# Shaping a nanobody against a Francisella single-stranded DNA-binding protein

The starting design was a nanobody with no reliably predicted placement on its target, the single-stranded DNA-binding protein of Francisella sp. SYW-9. All structures and outcomes here came from computed predictions of the interface, not from binding measurements.

Target sequence: MSTLNRLTLIGRLGQDPEVKTTEKGLKIANFSIATNGGSKDNPTTTWHRLTVFDKSAEFVEQYYHKGDLVLVDGELENRAYNDKDGNKKYQLQIKVRRTQPLSSARSTNNSDNIPTMEDLNTVDDIAY

Starting nanobody: EVQLVESGGGLVQAGGSLRLSCVASGIIVSLETMAWYRQPPGNERDWVATIIGSSTVYADSVKGRFTVSRDNAKNTLYLQMNSLEPEDTATYYCWDFYRQIWGQGTLVTVSS

The predicted pose of the binder on its target:
Amino acid sequence: MSTLNRLTLIGRLGQDPEVKTTEKGLKIANFSIATNGGSKDNPTTTWHRLTVFDKSAEFVEQYYHKGDLVLVDGELENRAYNDKDGNKKYQLQIKVRRTQPLSSARSTNNSDNIPTMEDLNTVDDIAY
Amino acid sequence: EVQLVESGGGLVQAGGSLRLSCVASGIIVSLETMAWYRQPPGNERDWVATIIGSSTVYADSVKGRFTVSRDNAKNTLYLQMNSLEPEDTATYYCWDFYRQIWGQGTLVTVSS
């Protein structure tokens, strides 16, 4: 039986996506979104680091900008890495499976064709 | 097959109310991530609201005036629109996130 690791967020981008391409040609986009929480008297902001691959990275590179409100669906990862001093560290991030722009911070005239993310194979397609 | 059928649109005076319905087949509305969008005449399609589980998120332009709800027995998504303004005039669409399927739309005209 497969485990389940899924989360869904709606939040605003803090900066334009950072995009890079690996030696093998895999496109990777990274960006963060903010969600608001807490109470009226003690509001909070939580930042979420997102990683998007391949066709989804091309999509977010083209359509996602600072301040945009977006929906993301994906899975949580606690990625291990070594810092410059060789110490093992962890960075919590979300591997995006599907995303949808909701509203733009910019005034644009492209609303007749609201972009949708290509299907990237869901958790069902990756089932263990 | 999955189908979404909107209804309940019509002509209404400013300040009035309407409730739109989106009857679904081929999916279970209570388990889906679904949304309402609208396309004003001659303009782009705009996001109105999204429902995920028991949570709803609204566009700033409609927050406090519009409410999304579901009826599990009827497999139906609703949009209750109150305090309508002429700027709310649009064709309203029901949308399913995972299937990326639109309904046919229902026209709402708000007269001043």

Residues are numbered sequentially along each chain, not by an antibody scheme. Each trial made replacements in the reference, the best binder up to that point, and was judged against it.

## The CDR2 and CDR3 loops

In trial 1, V57->R + F97->M was predicted to be harmful. It put a long, positive side chain in CDR2 and exchanged an aromatic ring in CDR3 for a flexible, nonpolar chain. Neither design had a dependable placement, so contacts could not explain the loss.

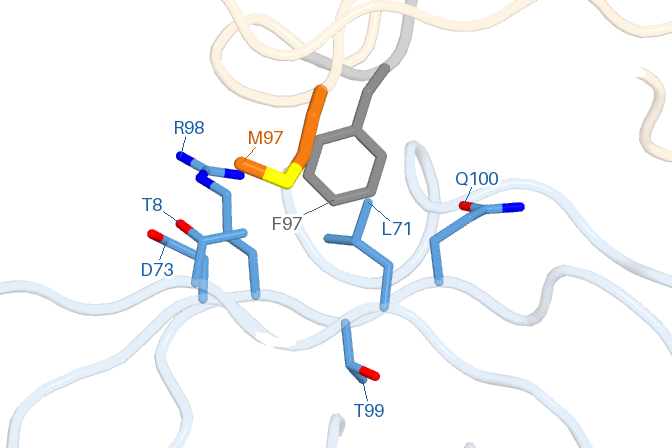
F97->M with target L71, D73 and Q100, showing the old side chain in gray, the new one in orange and target residues in blue. Here and below, any dashes link polar atoms that lie close in one sampled model; the text goes by what most predictions agree on, which may be fewer bonds.

The calculation also disfavored trial 2, F97->D. Here the cost belonged to one replacement, a large hydrophobic ring giving way to a short acid. Aspartate is costly to remove from water, a possible reason, although there was no trustworthy complex in which to check it.

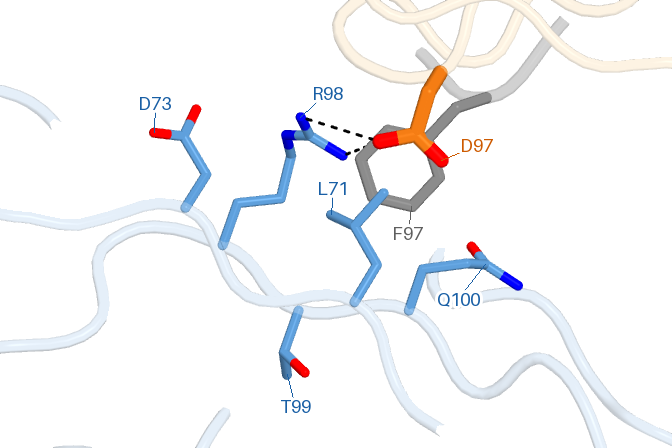
F97->D with target L71, D73, R98, T99 and Q100.

Trial 3, F97->R, was predicted to be harmful too, and the binder's placement stayed uncertain. With both an acid and a base doing worse than phenylalanine, the position seemed unlikely to need a charge of either sign.

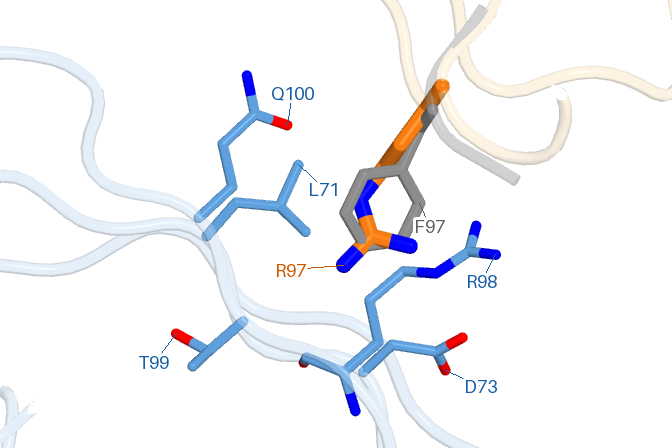
F97->R alongside target L71, D73, R98 and Q100.

Y98->S + Q100->L, in trial 4, was predicted to be harmless but brought no gain. The binder's CDR3 lost an aromatic ring at one position and became more hydrophobic at another, without settling on the target. The replacements may each have mattered little, or may have cancelled out.

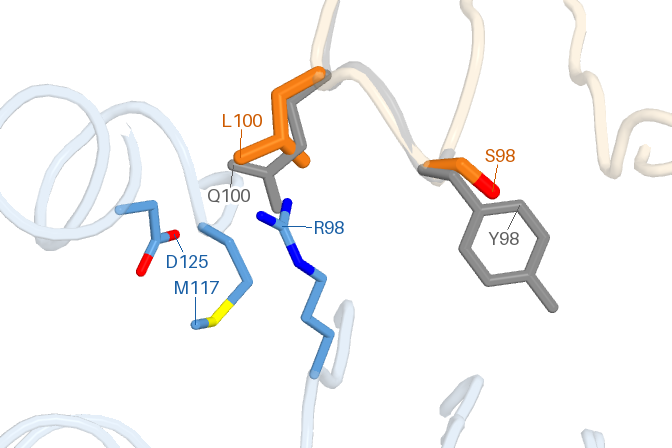
Y98->S + Q100->L with target R98, M117 and D125, the old binder overlaid on the new pose.

Trial 5 combined V57->R + F97->I and was disfavored by the calculation. Isoleucine kept binder position 97 hydrophobic while changing its shape, and arginine again added charge to CDR2. No reliable contacts emerged, and the effects of the two replacements could not be separated.

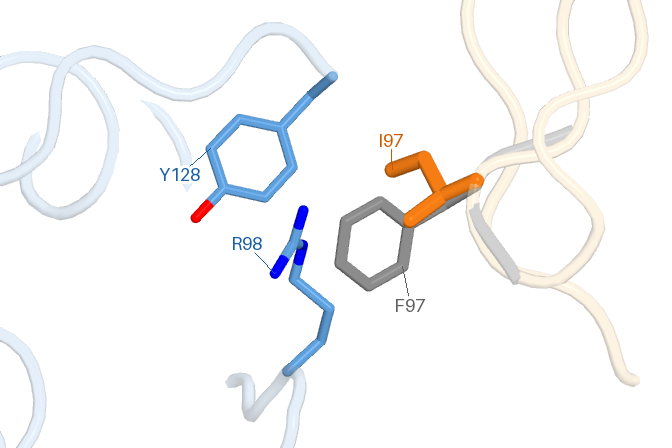
F97->I with target R98 and Y128, the old binder overlaid on the new pose.

The calculation was indifferent to trial 6, I52->M + Y98->N. This variant did take up a defined position: binder M52 lay against target T8 and I10, and binder N98 made a backbone hydrogen bond with target R98. Methionine was a reasonable chemical match for those strand residues, but the contacts brought no overall advantage, and the pair was not kept.

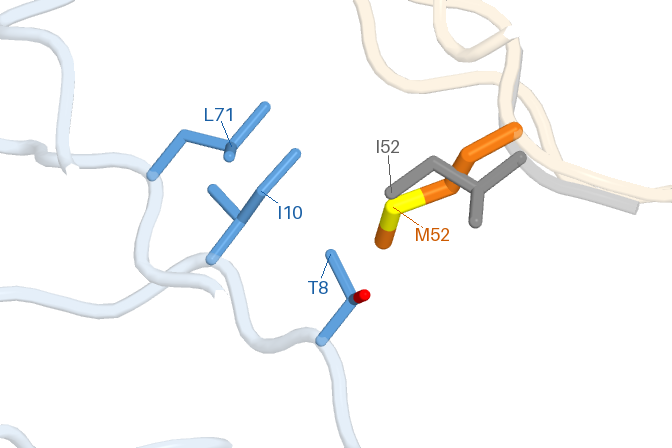
I52->M with target T8, I10 and L71.

In trial 7, V57->F + F97->Q was predicted to be harmful. CDR2 gained an aromatic ring while CDR3 traded one for a polar amide. The placement was too uncertain to show why this hurt, and the starting design remained the reference.

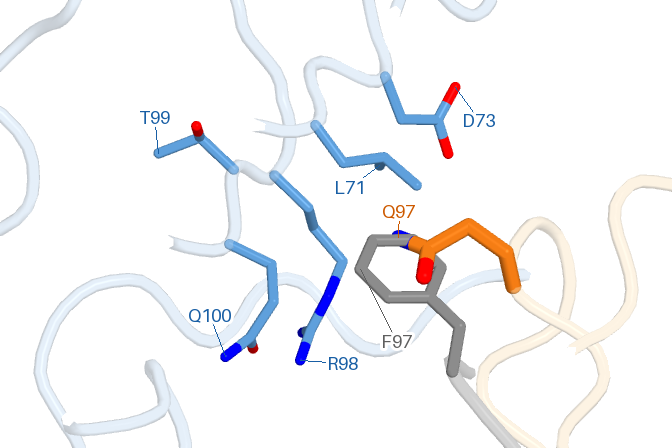
F97->Q beside target L71, D73, R98 and Q100.

Trial 8, T50->I + Q100->H, was predicted to be helpful. The binder now had a defined seat, with its I50 against target I10 and L102 and its H100 against target T116 and E118. Replacing threonine's hydroxyl with hydrocarbon plausibly suited the two aliphatic target residues, while histidine offered a polar ring to a threonine and a glutamate. Either or both could have produced the gain, and both entered the reference.

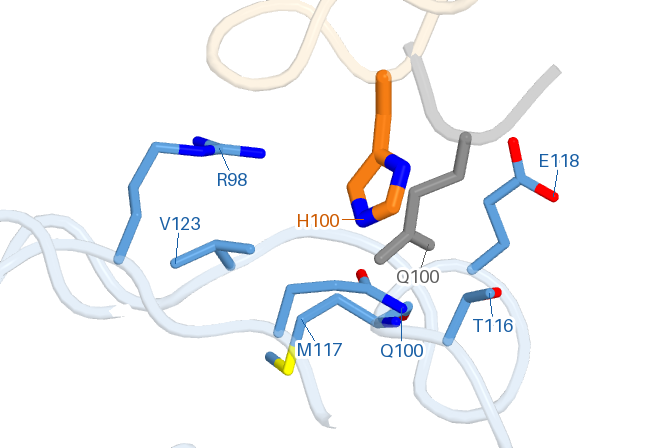
Binder Q100->H with target Q100, T116, M117 and E118.

## The binder against the target's strands

The calculation strongly disfavored trial 9, I50->F + F97->T. In the reference, binder I50 met target I10 and L102, and binder F97 spread across target L71, D73, R98, T99 and Q100. The variant could no longer be placed reliably. A ring may have crowded position 50, or threonine may have offered too little nonpolar surface at 97.

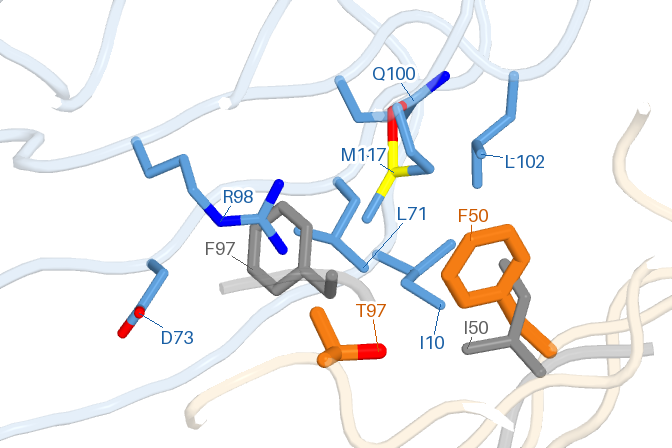
I50->F + F97->T with target I10, L71, Q100 and L102.

Y98->W was predicted to be harmless in trial 10, with no clear benefit. Binder Y98 had rested against target R98 and formed a backbone hydrogen bond with it. Tryptophan preserved both interactions and also reached target D73 and R97. Touching more of the target did not by itself improve the design, so the reference kept tyrosine.

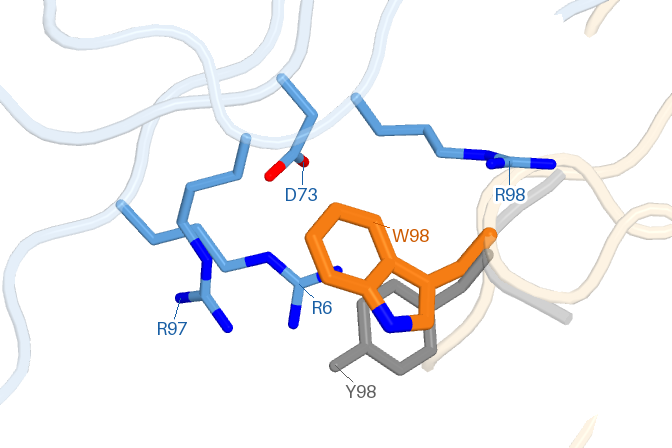
Y98->W with target R6, D73, R97 and R98.

Trial 11, F97->D, was predicted to be very harmful. The ring's contacts around target L71 disappeared, along with any dependable placement. In the same spot, aspartate would have put a negative charge beside the target's nonpolar L71 and acidic D73, probably an unfavorable setting despite the nearby target R98.

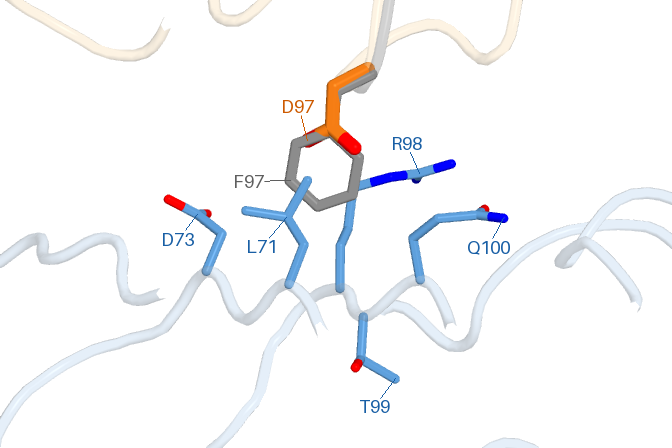
F97->D with target L71, D73 and R98, the variant overlaid on the earlier design's pose.

In trial 12, F97->I was strongly favored by the calculation and was carried forward. Of phenylalanine's partners, isoleucine kept only target L71 and Q100, and the binder shifted. Its framework Y37 gained a hydrogen bond to the backbone of target L102 and contact with target I114, while binder D46 gained a hydrogen bond to target S103. In exchange, binder W47 lost its packing and hydrogen bond with target L102, and binder E44 left target N113.

The compact, branched side chain may therefore have helped by letting the framework sit better. The same replacement had been part of a disfavored pair in trial 5, but there it came with V57->R and without I50 and H100, a reminder that an outcome belongs to its sequence context.

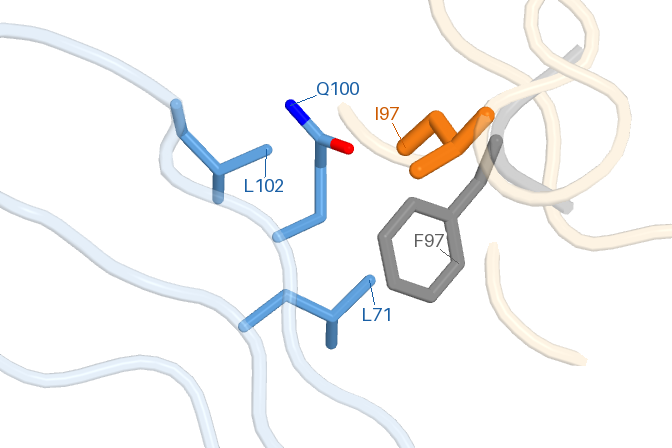
F97->I with target L71, Q100 and L102, the old binder overlaid on the new pose.

## The patches around target I10 and L71

Trial 13, I52->E, was predicted to be very harmful. Binder I52 had covered target T8 and I10, whereas glutamate only grazed T8. Farther away, binder H100 lost contact with target E118. A carboxylate was probably a poor substitute for hydrocarbon on this uncharged patch.

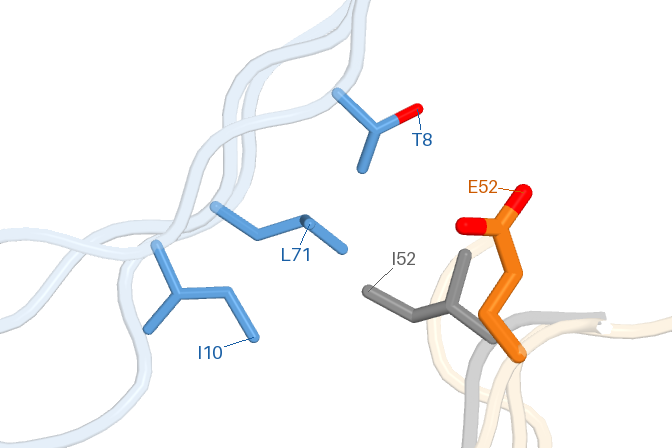
I52->E with target T8, I10 and L71.

V57->L + I97->E was heavily disfavored in trial 14. Binder V57 had only brushed target I10, while binder I97 had fitted against target L71 and Q100, and the variant had no reliable placement. Charge beside L71 was the likelier cause, given the earlier results with aspartate, although leucine's part was not tested separately.

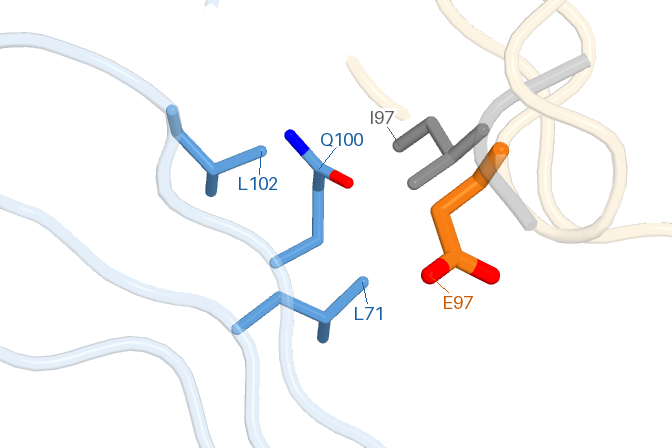
I97->E with target L71, Q100 and L102, the variant overlaid on the earlier design's pose.

The calculation disfavored trial 15, Y98->L. Since the shift, binder Y98 had lain against target L71, D73 and R98 and hydrogen bonded to D73. Leucine met only R98, through packing and a backbone hydrogen bond. Binder I97 picked up target L102, but this apparently did not make up for the lost reach of the ring and its bond to D73.

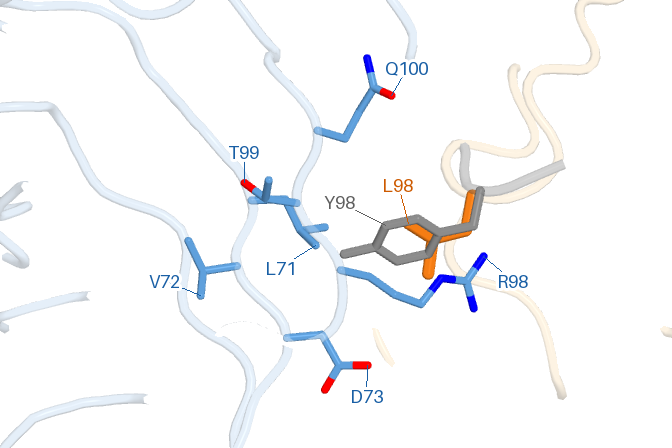
Y98->L with target L71, D73, R98 and Q100.

In trial 16, I52->T was predicted to be very harmful. Threonine lost isoleucine's contact with target I10 and scarcely reached target T8, and binder Y98 stopped packing against target D73. Because threonine is uncharged and branched like isoleucine, avoiding charge was evidently not enough. The position seemed to need nonpolar reach, which methionine had also supplied in trial 6.

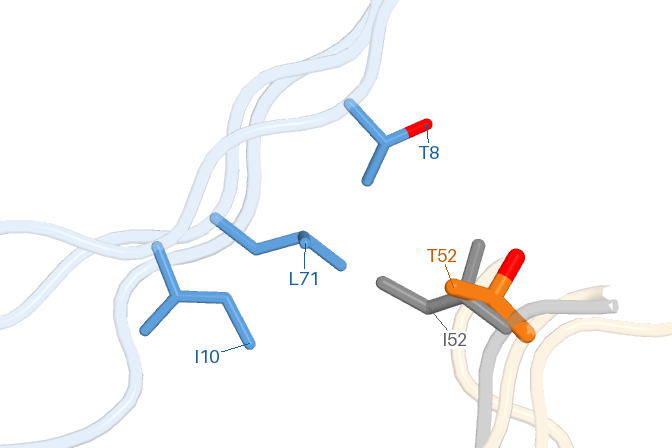
I52->T beside target T8, I10 and L71.

## CDR3 and the surface around target L71 and D73

Trial 17, Y98->W + R99->K, was favored by the calculation, and both replacements joined the reference. Tryptophan gave up tyrosine's hydrogen bond to target D73 but kept the packing against target L71, D73 and R98 and extended it to T99 and Q100. Neither arginine nor lysine at binder position 99 touched the target consistently.

The broader ring was the more visible explanation, though a contribution from lysine could not be excluded. Tryptophan had made no difference in trial 10, before the binder shifted, when it had not reached target L71, T99 or Q100.

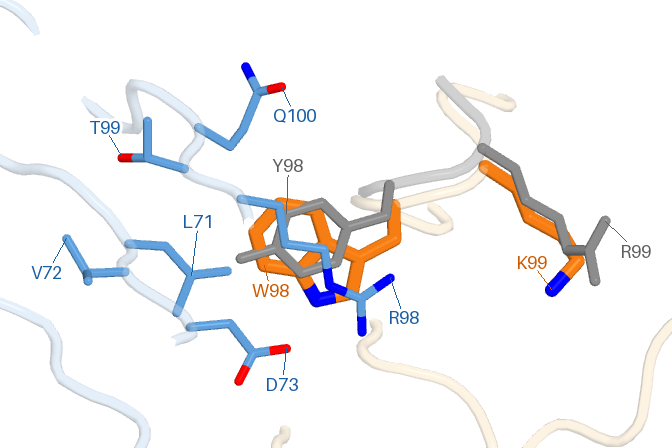
Y98->W + R99->K with target L71, D73, R98, T99 and Q100.

W98->L, in trial 18, was predicted to be harmful. Of the surface under the tryptophan, leucine retained only target R98. Binder I97 gained contact with target L102, and binder H100 formed a hydrogen bond to target Q100, yet the design still fell behind. Together with trial 15, this suggested that a broad, flat ring suited the site better than an aliphatic side chain in this pose.

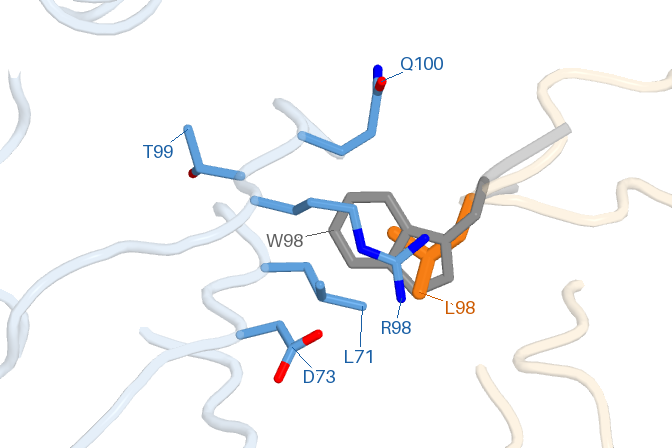
W98->L with target L71, D73, R98, T99 and Q100.

The calculation strongly disfavored trial 19, I97->S. Isoleucine's packing against target L71 and Q100 was lost, and the binder's placement became uncertain even with W98 next door. Small, polar serine probably could not provide the hydrophobic cover that target L71 called for.

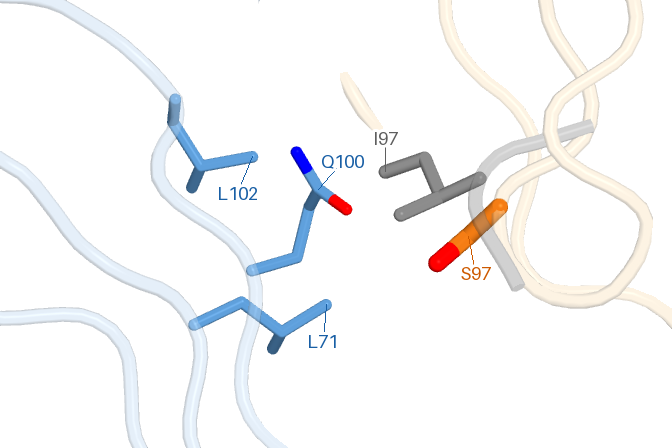
I97->S with target L71, Q100 and L102, the variant overlaid on the earlier design's pose.

## The whole interface

The best design came from trial 17 and carried T50->I + F97->I + Y98->W + R99->K + Q100->H. The calculation favored it strongly over the start, and its interface was predicted with confidence.

Final nanobody: EVQLVESGGGLVQAGGSLRLSCVASGIIVSLETMAWYRQPPGNERDWVAIIIGSSTVYADSVKGRFTVSRDNAKNTLYLQMNSLEPEDTATYYCWDIWKHIWGQGTLVTVSS

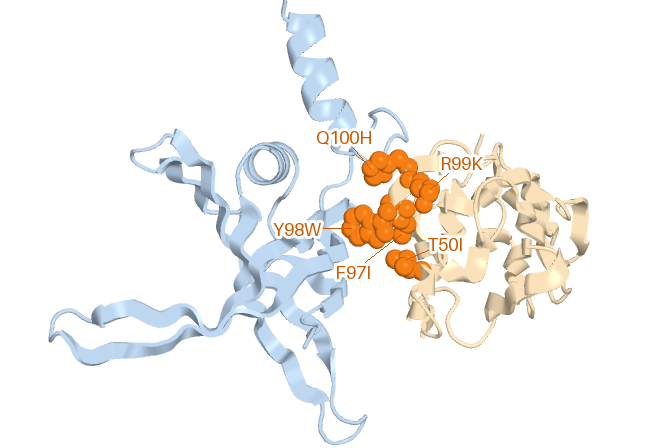
The final complex, with the target in pale blue, the binder in pale orange and side chains that differ from the start as orange spheres.

The predictions favored a binder that covered the nonpolar residues on the target's strands with aliphatic side chains. Binder I50 met target I10 and L102, binder I52 met target T8 and I10, and binder I97 met target L71 and Q100. Beside these, they favored an aromatic ring at binder position 98, with tryptophan spanning the surface around target L71, D73 and R98. Binder H100 reached target T116 and E118, though its benefit was never separated from that of I50.

The unchanged framework carried the rest of the modelled interface together with CDR3's W95, which lay against target Q100 and I114. Binder Y37 and W102 also met target I114, and binder W47 rested on target L69. Hydrogen bonds joined binder Y37, Q39, E44 and D46 to target L102, D112, T108 and S103, respectively.

The choices to avoid, by these predictions, were charged or small polar residues at binder positions 52 and 97, and leucine in place of the ring at 98. What they favored was enough nonpolar reach in CDR2, a compact hydrophobic residue at 97 and a broad aromatic neighbor at 98.